The starting design was a 116-residue nanobody (VHH) modelled against a mostly helical patch of the chaperone modulatory protein CbpM from Betaproteobacteria.

Target sequence: MSEHEIKTQFTLEELARLCAVEQEWVVHHVEEGLLIAAAGEPRFTVTTLVRARRIRQIERDYDAVPELAALVADLLEELDARRSHSR

Starting nanobody: QVQLQESGGGLVQAGGSLRLSCAASGNISGVVVMGWYRQAPGKEREFVAGISILRTSYADSVKGRFTISRDNAKNTVYLQMNSLKPEDTAVYYCAAIDLRDIAMYWGQGTQVTVSS

Here is the predicted structure of the unmutated complex.
């Protein structure tokens, strides 16, 4: 019998690797309040990983600063929440 | 296509105030975020403020002094700039993010000059 382990929490190093960014990128986004980090390690959730990847993609696609990318990310998250409840 | 037109720039003494306007026209149905950037001579364009239907965001250097707001009926975004400093001198650009077009649109800019 084998069990699947689902990784649900990530360190700073792991999150940066999974987003293909430098750790400084993650630290900056936490300092600006754009990503949520817990005290100690591991610091980040799957929800934060999904959000971080989305912000990074918007930054790349629009050449947008982090603050604008986060505004777009917030809107997309709100739209996703409404679609899940309505359907 | 989205067209953006800034207005309200000018010359003002330090400590003074200005209000910038950015009117959006054209096919604006996909525009979800609008904001202001600025560019001083010899520097890169930097973020000032952004607004969506959900919230606002500000660069640290302008928090408490600048306020962004939106009039949806006029498709216009405003930047109220108070307690202006010489380092606020720049060309101010309006920007809009359009999710339908997957594009960022820019105005032509308006000059703000703050004298000491």
């Amino acid at each position: 019998m084998s069990e699947h382990e689902i990784k649900t929490q990530f360190t700073l190093e792991e999150l940066a690797r999974l987003c293909a960014v430098e750790q400084e990128w993650v630290v900056h986004h936490v300092e600006e309040g754009l990503l949520i980090a817990a005290a100690g390690e591991p610091r980040f959730t799957v929800t934060t990983l999904v959000r971080a990847r989305r912000i990074r993609q918007i930054e790349r696609d629009y050449d947008a600063v982090p603050e604008l990318a986060a505004l777009v990310a917030d809107l997309l998250e709100e739209l996703d929440a409404r679609r899940s409840h309505s359907r | 296509q989205v067209q953006l037109q800034e207005s309200g720039g000018g010359l003002v003494q330090a400590g003074g105030s200005l209000r910038l306007s950015c009117a959006a026209s054209g096919n604006i149905s996909g525009v979800v975020v609008m904001g202001w950037y600025r560019q001083a001579p010899g520097k890169e364009r930097e973020f000032v403020a952004g607004i969506s239907i959900l919230r606002t965001s500000y660069a640290d250097s302008v928090k408490g002094r600048f306020t962004i707001s939106r009039d949806n009926a006029k498709n216009t975004v405003y930047l109220q700039m108070n307690s202006l400093k010489p380092e606020d001198t720049a060309v101010y650009y309006c920007a809009a993010i359009d999710l339908r077009d997957i594009a960022m649109y820019w105005g032509q800019g308006t000059q703000v000059t703050v004298s000491s």

All structures, and the effect of every sequence change, were inferred by computation rather than measured. Residues are numbered sequentially along each chain, not by an antibody scheme.

The nanobody's CDR3 gathered around target Tyr62 and reached Leu68 and Val72, while CDR1 and CDR2 lay along the helix bearing target Leu71 and Leu75. Binder Arg55 formed a salt bridge with target Asp74, and framework residues Tyr37 and Phe47 covered target Val65 and Leu68. Like charges sat close together at binder Arg55 and target Arg51, and at binder Asp60 and target Glu32. Each step modified the best design so far, called the current lead.

## Step 1: S52D

S52D replaced a CDR2 serine that rested against target Leu75. Relative to the starting design, it greatly weakened the predicted association. The variant could not be placed reliably on the target, plausibly because a charged carboxylate is costly to bury beside a leucine. Ser52 was kept.

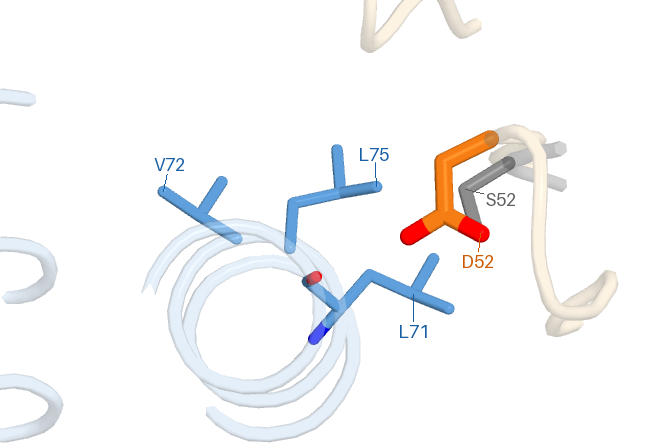
S52D beside target Leu71, Val72 and Leu75, with the old side chain in gray, the new one in orange and target residues in blue. The close-ups each come from a single predicted structure, whose polar contacts are dashed; the description keeps to bonds found in a majority of the models.

## Step 2: I97N

I97N changed a CDR3 isoleucine nestled among target Tyr62, Leu68 and Val72. Predicted binding worsened sharply, and the substitution was dropped. No dependable binding geometry emerged. Asparagine is similar in size to isoleucine, but its amide probably lacked hydrogen-bond partners in this hydrophobic patch.

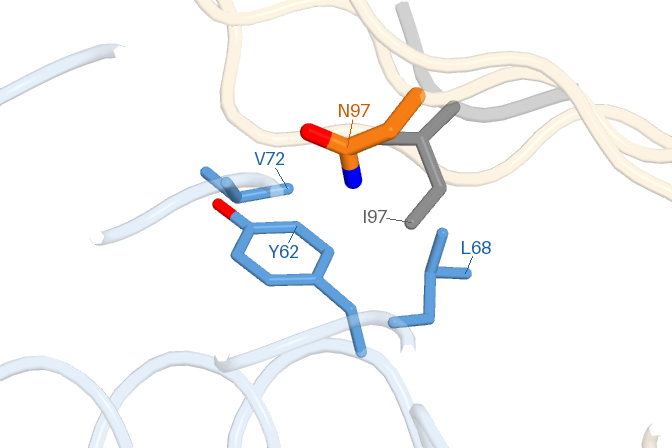
I97N among target Tyr62, Leu68 and Val72.

## Step 3: V32D and A103L

V32D altered a CDR1 valine lying against target Leu75, and A103L a CDR3 alanine that grazed target Tyr62. Applied to this binder, the pair yielded a looser predicted binder and was not kept. Asp32 only brushed Leu75, and Leu103 remained marginal at Tyr62, although binder Asp101 gained a backbone hydrogen bond to that tyrosine. Lost hydrophobic cover on Leu75 may have outweighed the gain, but neither substitution was tested separately.

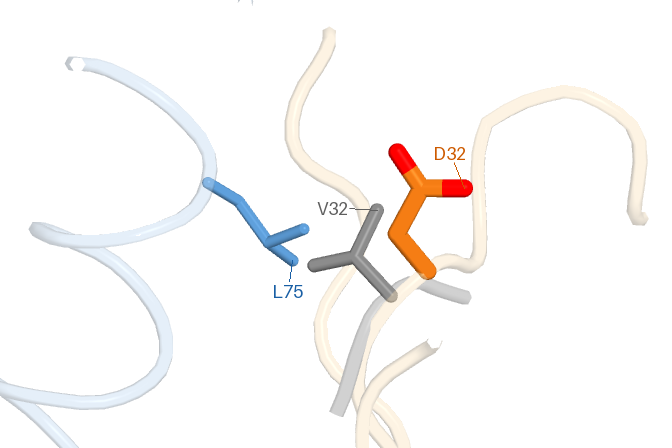
V32D next to target Leu75.

## Step 4: S52K and I102M

S52K replaced the serine at target Leu75, while I102M replaced a CDR3 isoleucine leaning on target Tyr62. The variant was expected to bind far less tightly than the current lead, still the starting design. Its placement was uncertain. Alongside S52D, this suggested that position 52 tolerated charge or added bulk poorly, though the methionine may have contributed.

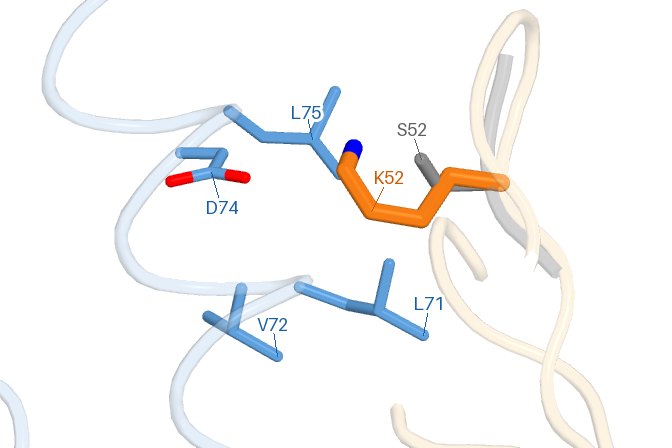
S52K laid onto the earlier design's pose, near target Leu71, Val72, Asp74 and Leu75.

## Step 5: I102T

I102T put a smaller, more polar residue in place of the isoleucine against target Tyr62. Relative to the current lead, it strengthened the predicted association and was carried forward.

Thr102 only skimmed target Asp61 and Tyr62. Elsewhere, binder Asp101 gained a backbone hydrogen bond to Tyr62 and binder Met104 settled against target Leu68, while binder Ile97 and Leu99 eased away from Leu68 and Tyr62, respectively. The benefit may have come from CDR3 resettling more than from any contact of the threonine.

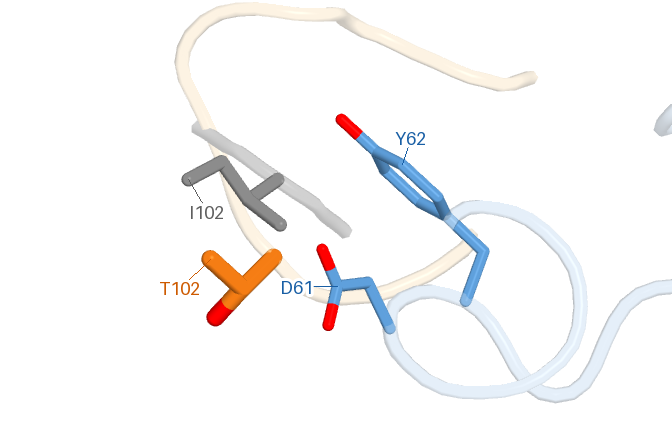
I102T near target Asp61 and Tyr62, with the old binder laid onto the new pose.

## Step 6: L54T and I97T

L54T shortened a CDR2 leucine spanning target Asp74, Leu75 and Glu78, and I97T shortened the isoleucine at target Tyr62 and Val72. Together they yielded a much looser binder in the prediction and were discarded. No trustworthy pose was found, perhaps because nonpolar surface was removed from both loops at once.

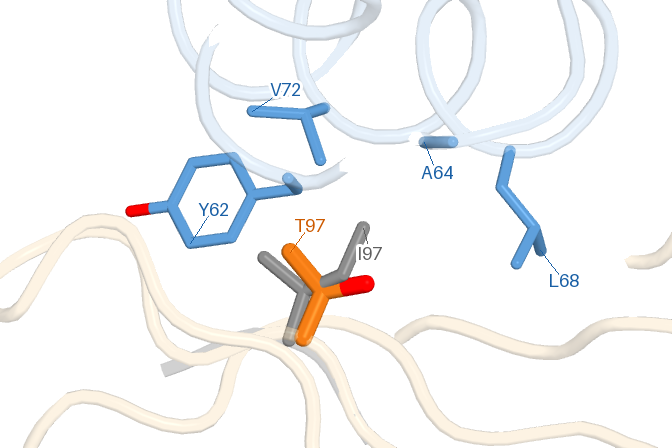
I97T laid onto the earlier design's pose, among target Tyr62, Ala64, Leu68 and Val72.

## Step 7: L99F

L99F enlarged a CDR3 leucine that by then made only light contact with target Tyr62 and Val72. Taken alone, it was predicted to bind less tightly than the current lead, so Leu99 stayed. The ring merely grazed Tyr62 and missed Val72, although binder Ile97 regained its packing against target Leu68. In this version of the loop, the extra bulk apparently found no snug seat.

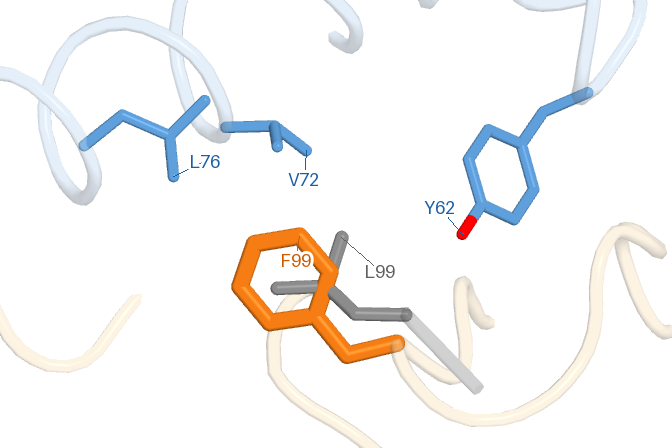
L99F with target Tyr62, Val72 and Leu76.

## Step 8: I53L and R55L

In CDR2, I53L changed a residue that brushed target Leu75. R55L removed the arginine that lay on target Leu71 and paired with Asp74, near target Arg51. Relative to the current lead, the pair greatly weakened the modelled association and was rejected.

Leu53 made no consistent contact, Leu55 touched Asp74 without a charge to complement it, and binder Leu54 lost its contact with Asp74. Losing the salt bridge probably cost more than any relief of repulsion from Arg51, though I53L may have shared the blame.

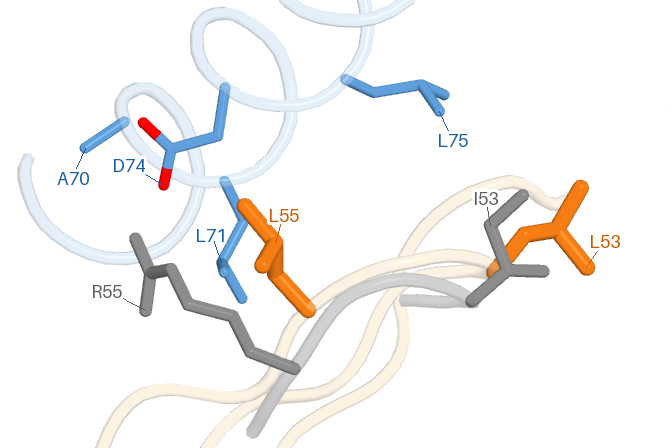
R55L and I53L alongside target Ala70, Leu71, Asp74 and Leu75.

## Step 9: L54P and D98Y

L54P replaced the leucine across target Asp74, Leu75 and Glu78, and D98Y replaced a CDR3 aspartate with a backbone hydrogen bond to target Tyr62. Computed binding became far worse, leaving the lead unchanged. The complex was too uncertain to show why. Proline could have distorted CDR2, or tyrosine could have crowded CDR3.

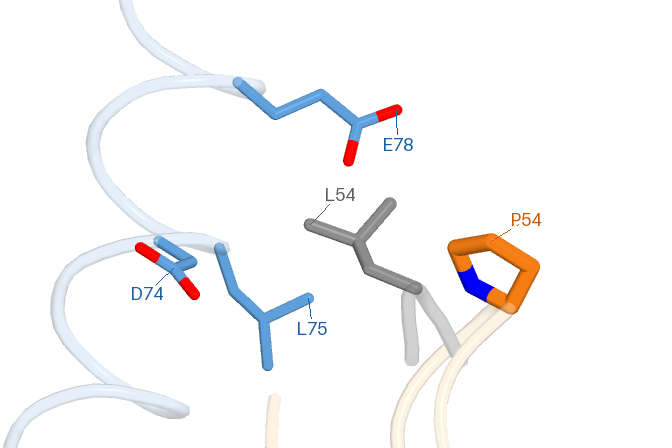
L54P beside target Asp74, Leu75 and Glu78.

## Step 10: D98Q and M104S

D98Q neutralized the same aspartate at target Tyr62, and M104S shrank a CDR3 methionine resting on target Ala64 and Leu68. Applied to the lead, they yielded a tighter predicted binder, and both were carried forward.

Gln98 hardly touched Tyr62, but Ser104 made a backbone-to-backbone hydrogen bond with it and also bonded to the backbone of target Tyr62 and Asp63. Binder Val33 picked up target Leu68, and binder Tyr37 packed against and hydrogen-bonded to target Glu67. Binder Phe47 left target Val65 and Leu68, and binder Arg55 was no longer near target Arg51. The small serine plausibly let the loop approach the target's main chain, though its share was not isolated.

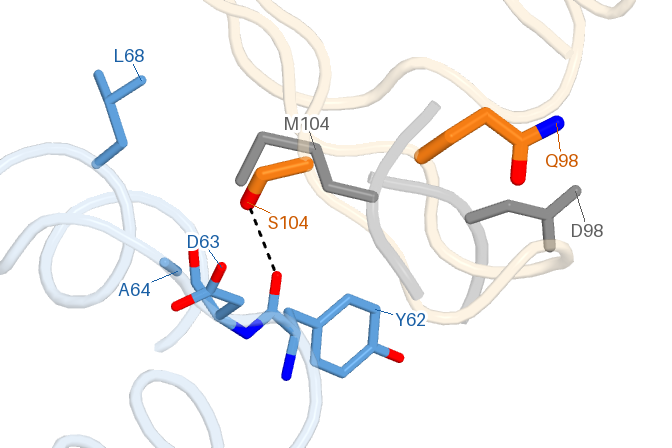
M104S and D98Q with target Tyr62, Asp63, Ala64 and Leu68.

## Step 11: L99F and T102Y

L99F changed a leucine that now packed against target Tyr62 and made a backbone hydrogen bond to it. T102Y changed the threonine lying on target Asp61 and Tyr62. The variant was expected to bind more tightly than the current lead and took its place.

Phe99 kept the leucine's contacts and extended to target Val72 and Leu76. Tyr102 lay against Tyr62, and binder Ile97 added target Ala64. Since L99F had been unfavorable in step 7, the ring's fit probably depended on Tyr102, on the step 10 substitutions, or on both.

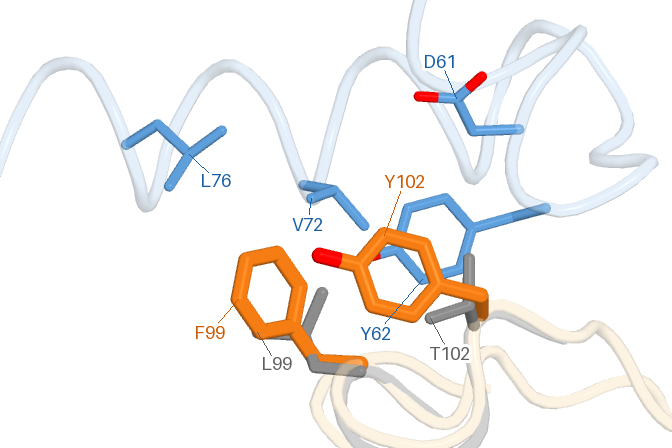
L99F and T102Y with target Asp61, Tyr62, Val72 and Leu76.

## Step 12: I97E and S104N

I97E introduced a charge where isoleucine met target Tyr62, Ala64, Leu68 and Val72. S104N enlarged the serine bonded to the backbone of target Tyr62 and Asp63. Relative to the current lead, they severely weakened the predicted association and were dropped. The variant had no reliable placement. Burying a carboxylate in the hydrophobic patch was a likely cause, possibly compounded by the asparagine.

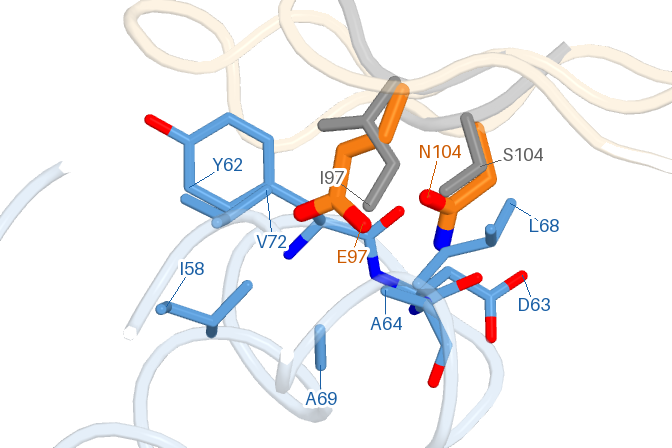
I97E and S104N laid onto the earlier design's pose, near target Tyr62, Asp63, Ala64, Leu68 and Val72.

## Step 13: G50V and I97L

G50V added a side chain to a CDR2 glycine just touching target Leu68 and Leu71, while I97L reshaped the residue among target Tyr62, Ala64, Leu68 and Val72. Predicted binding fell steeply, and neither was kept. No convincing pose emerged. Both new residues were hydrophobic, which pointed to shape: valine may have lacked room, or leucine's branching may have fitted poorly.

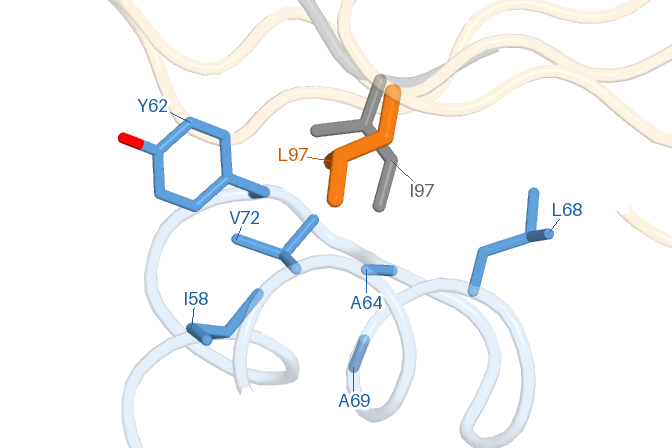
I97L laid onto the earlier design's pose, near target Tyr62, Ala64, Leu68 and Val72.

## Step 14: V32M and R55H

V32M lengthened the valine on target Leu75, and R55H replaced the arginine that covered target Leu71 and paired with Asp74. They yielded a far looser modelled binder and were set aside. Met32 found no stable contact, and His55 touched Asp74 and Leu75 without a salt bridge. Binder Ile97 also lost target Val72, and binder Phe99 its hydrogen bond to target Tyr62. Histidine, shorter and mostly neutral, was probably a poor stand-in for arginine, though either change could have mattered.

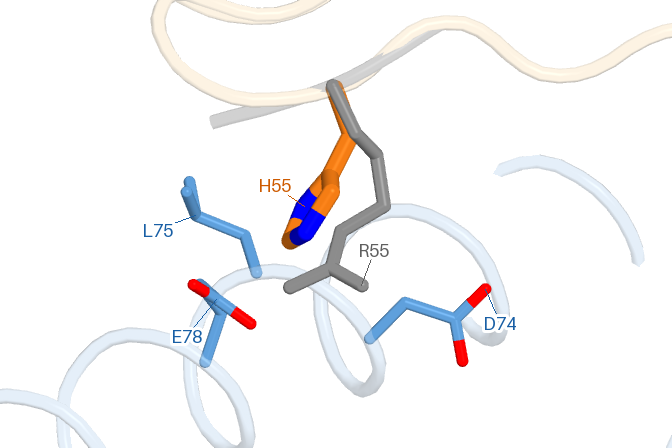
R55H near target Asp74, Leu75 and Glu78, with the old binder laid onto the new pose.

## Step 15: L54V and S104N

L54V trimmed the leucine over target Asp74, Leu75 and Glu78, and S104N replaced the serine bonded to target Tyr62 and Asp63. The variant was predicted to bind much less tightly than the current lead, which was retained. Val54 no longer reached Asp74. Asn104 kept the backbone-to-backbone bond with Tyr62 but traded the serine's other bonds for one to the backbone of target Val65. It also packed against target Ala64, which binder Ile97 lost. Reduced reach in CDR2 and altered bonding in CDR3 may both have counted.

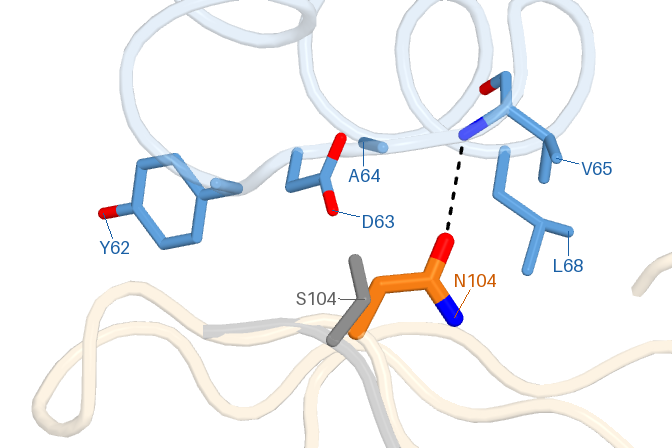
S104N with target Tyr62, Asp63, Ala64, Val65 and Leu68.

## Step 16: G50R and Y102L

G50R put a long, charged side chain on the glycine near target Leu68 and Leu71, and Y102L removed a ring lying against target Tyr62. Relative to the current lead, the pair greatly weakened the computed association and was discarded. The variant could not be positioned with confidence. Together with step 13, this suggested little room at position 50, although both tests included another substitution.

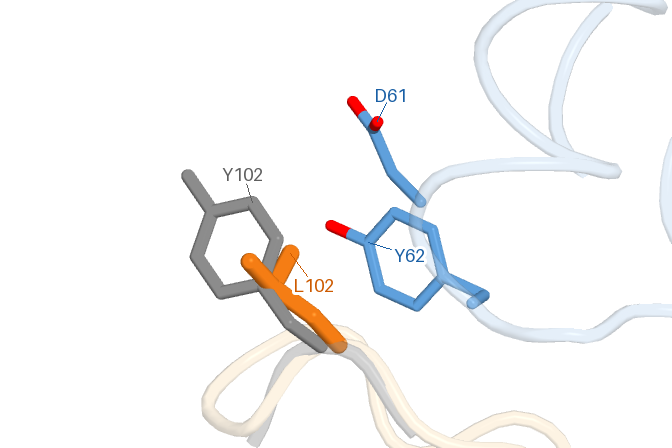
Y102L laid onto the earlier design's pose, near target Asp61 and Tyr62.

## The resulting design

The best design overall came from step 11 and differed from the start by D98Q, L99F, I102Y and M104S. It was predicted to bind far better than the starting nanobody, with a confidently modelled interface.

Final nanobody: QVQLQESGGGLVQAGGSLRLSCAASGNISGVVVMGWYRQAPGKEREFVAGISILRTSYADSVKGRFTISRDNAKNTVYLQMNSLKPEDTAVYYCAAIQFRDYASYWGQGTQVTVSS

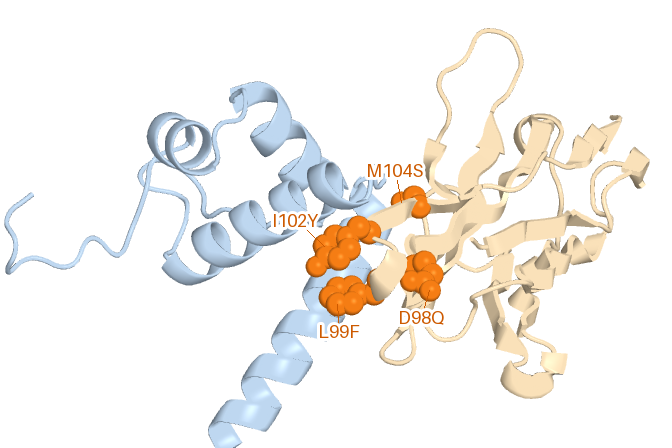
The whole final complex, with the target in pale blue, the binder in pale orange and side chains that differ from the start as orange spheres.

## What the predictions favored

Around target Tyr62, the predictions favored a CDR3 combining hydrophobic packing with hydrogen bonds to the target's backbone. Binder Ile97 sat among target Tyr62, Ala64, Leu68 and Val72, and every variant replacing it fared far worse. Aromatic residues at binder positions 99 and 102 were favored together, in a loop that already carried Gln98 and the small, polar Ser104.

Along the target helix, they favored keeping binder Val32, Ser52 and Leu54 as uncharged cover for target Leu75, and a long, positive Arg55 opposite target Asp74. Binder Val33, Tyr37, Phe47 and Trp106 completed the interface but were never varied.

The changes to avoid were polar or charged residues at binder position 97, charge at 52, and probably charge at 32, bulk at 50, shorter residues at 54, asparagine at 104 and loss of the salt bridge at 55. The probable cases rested only on paired substitutions.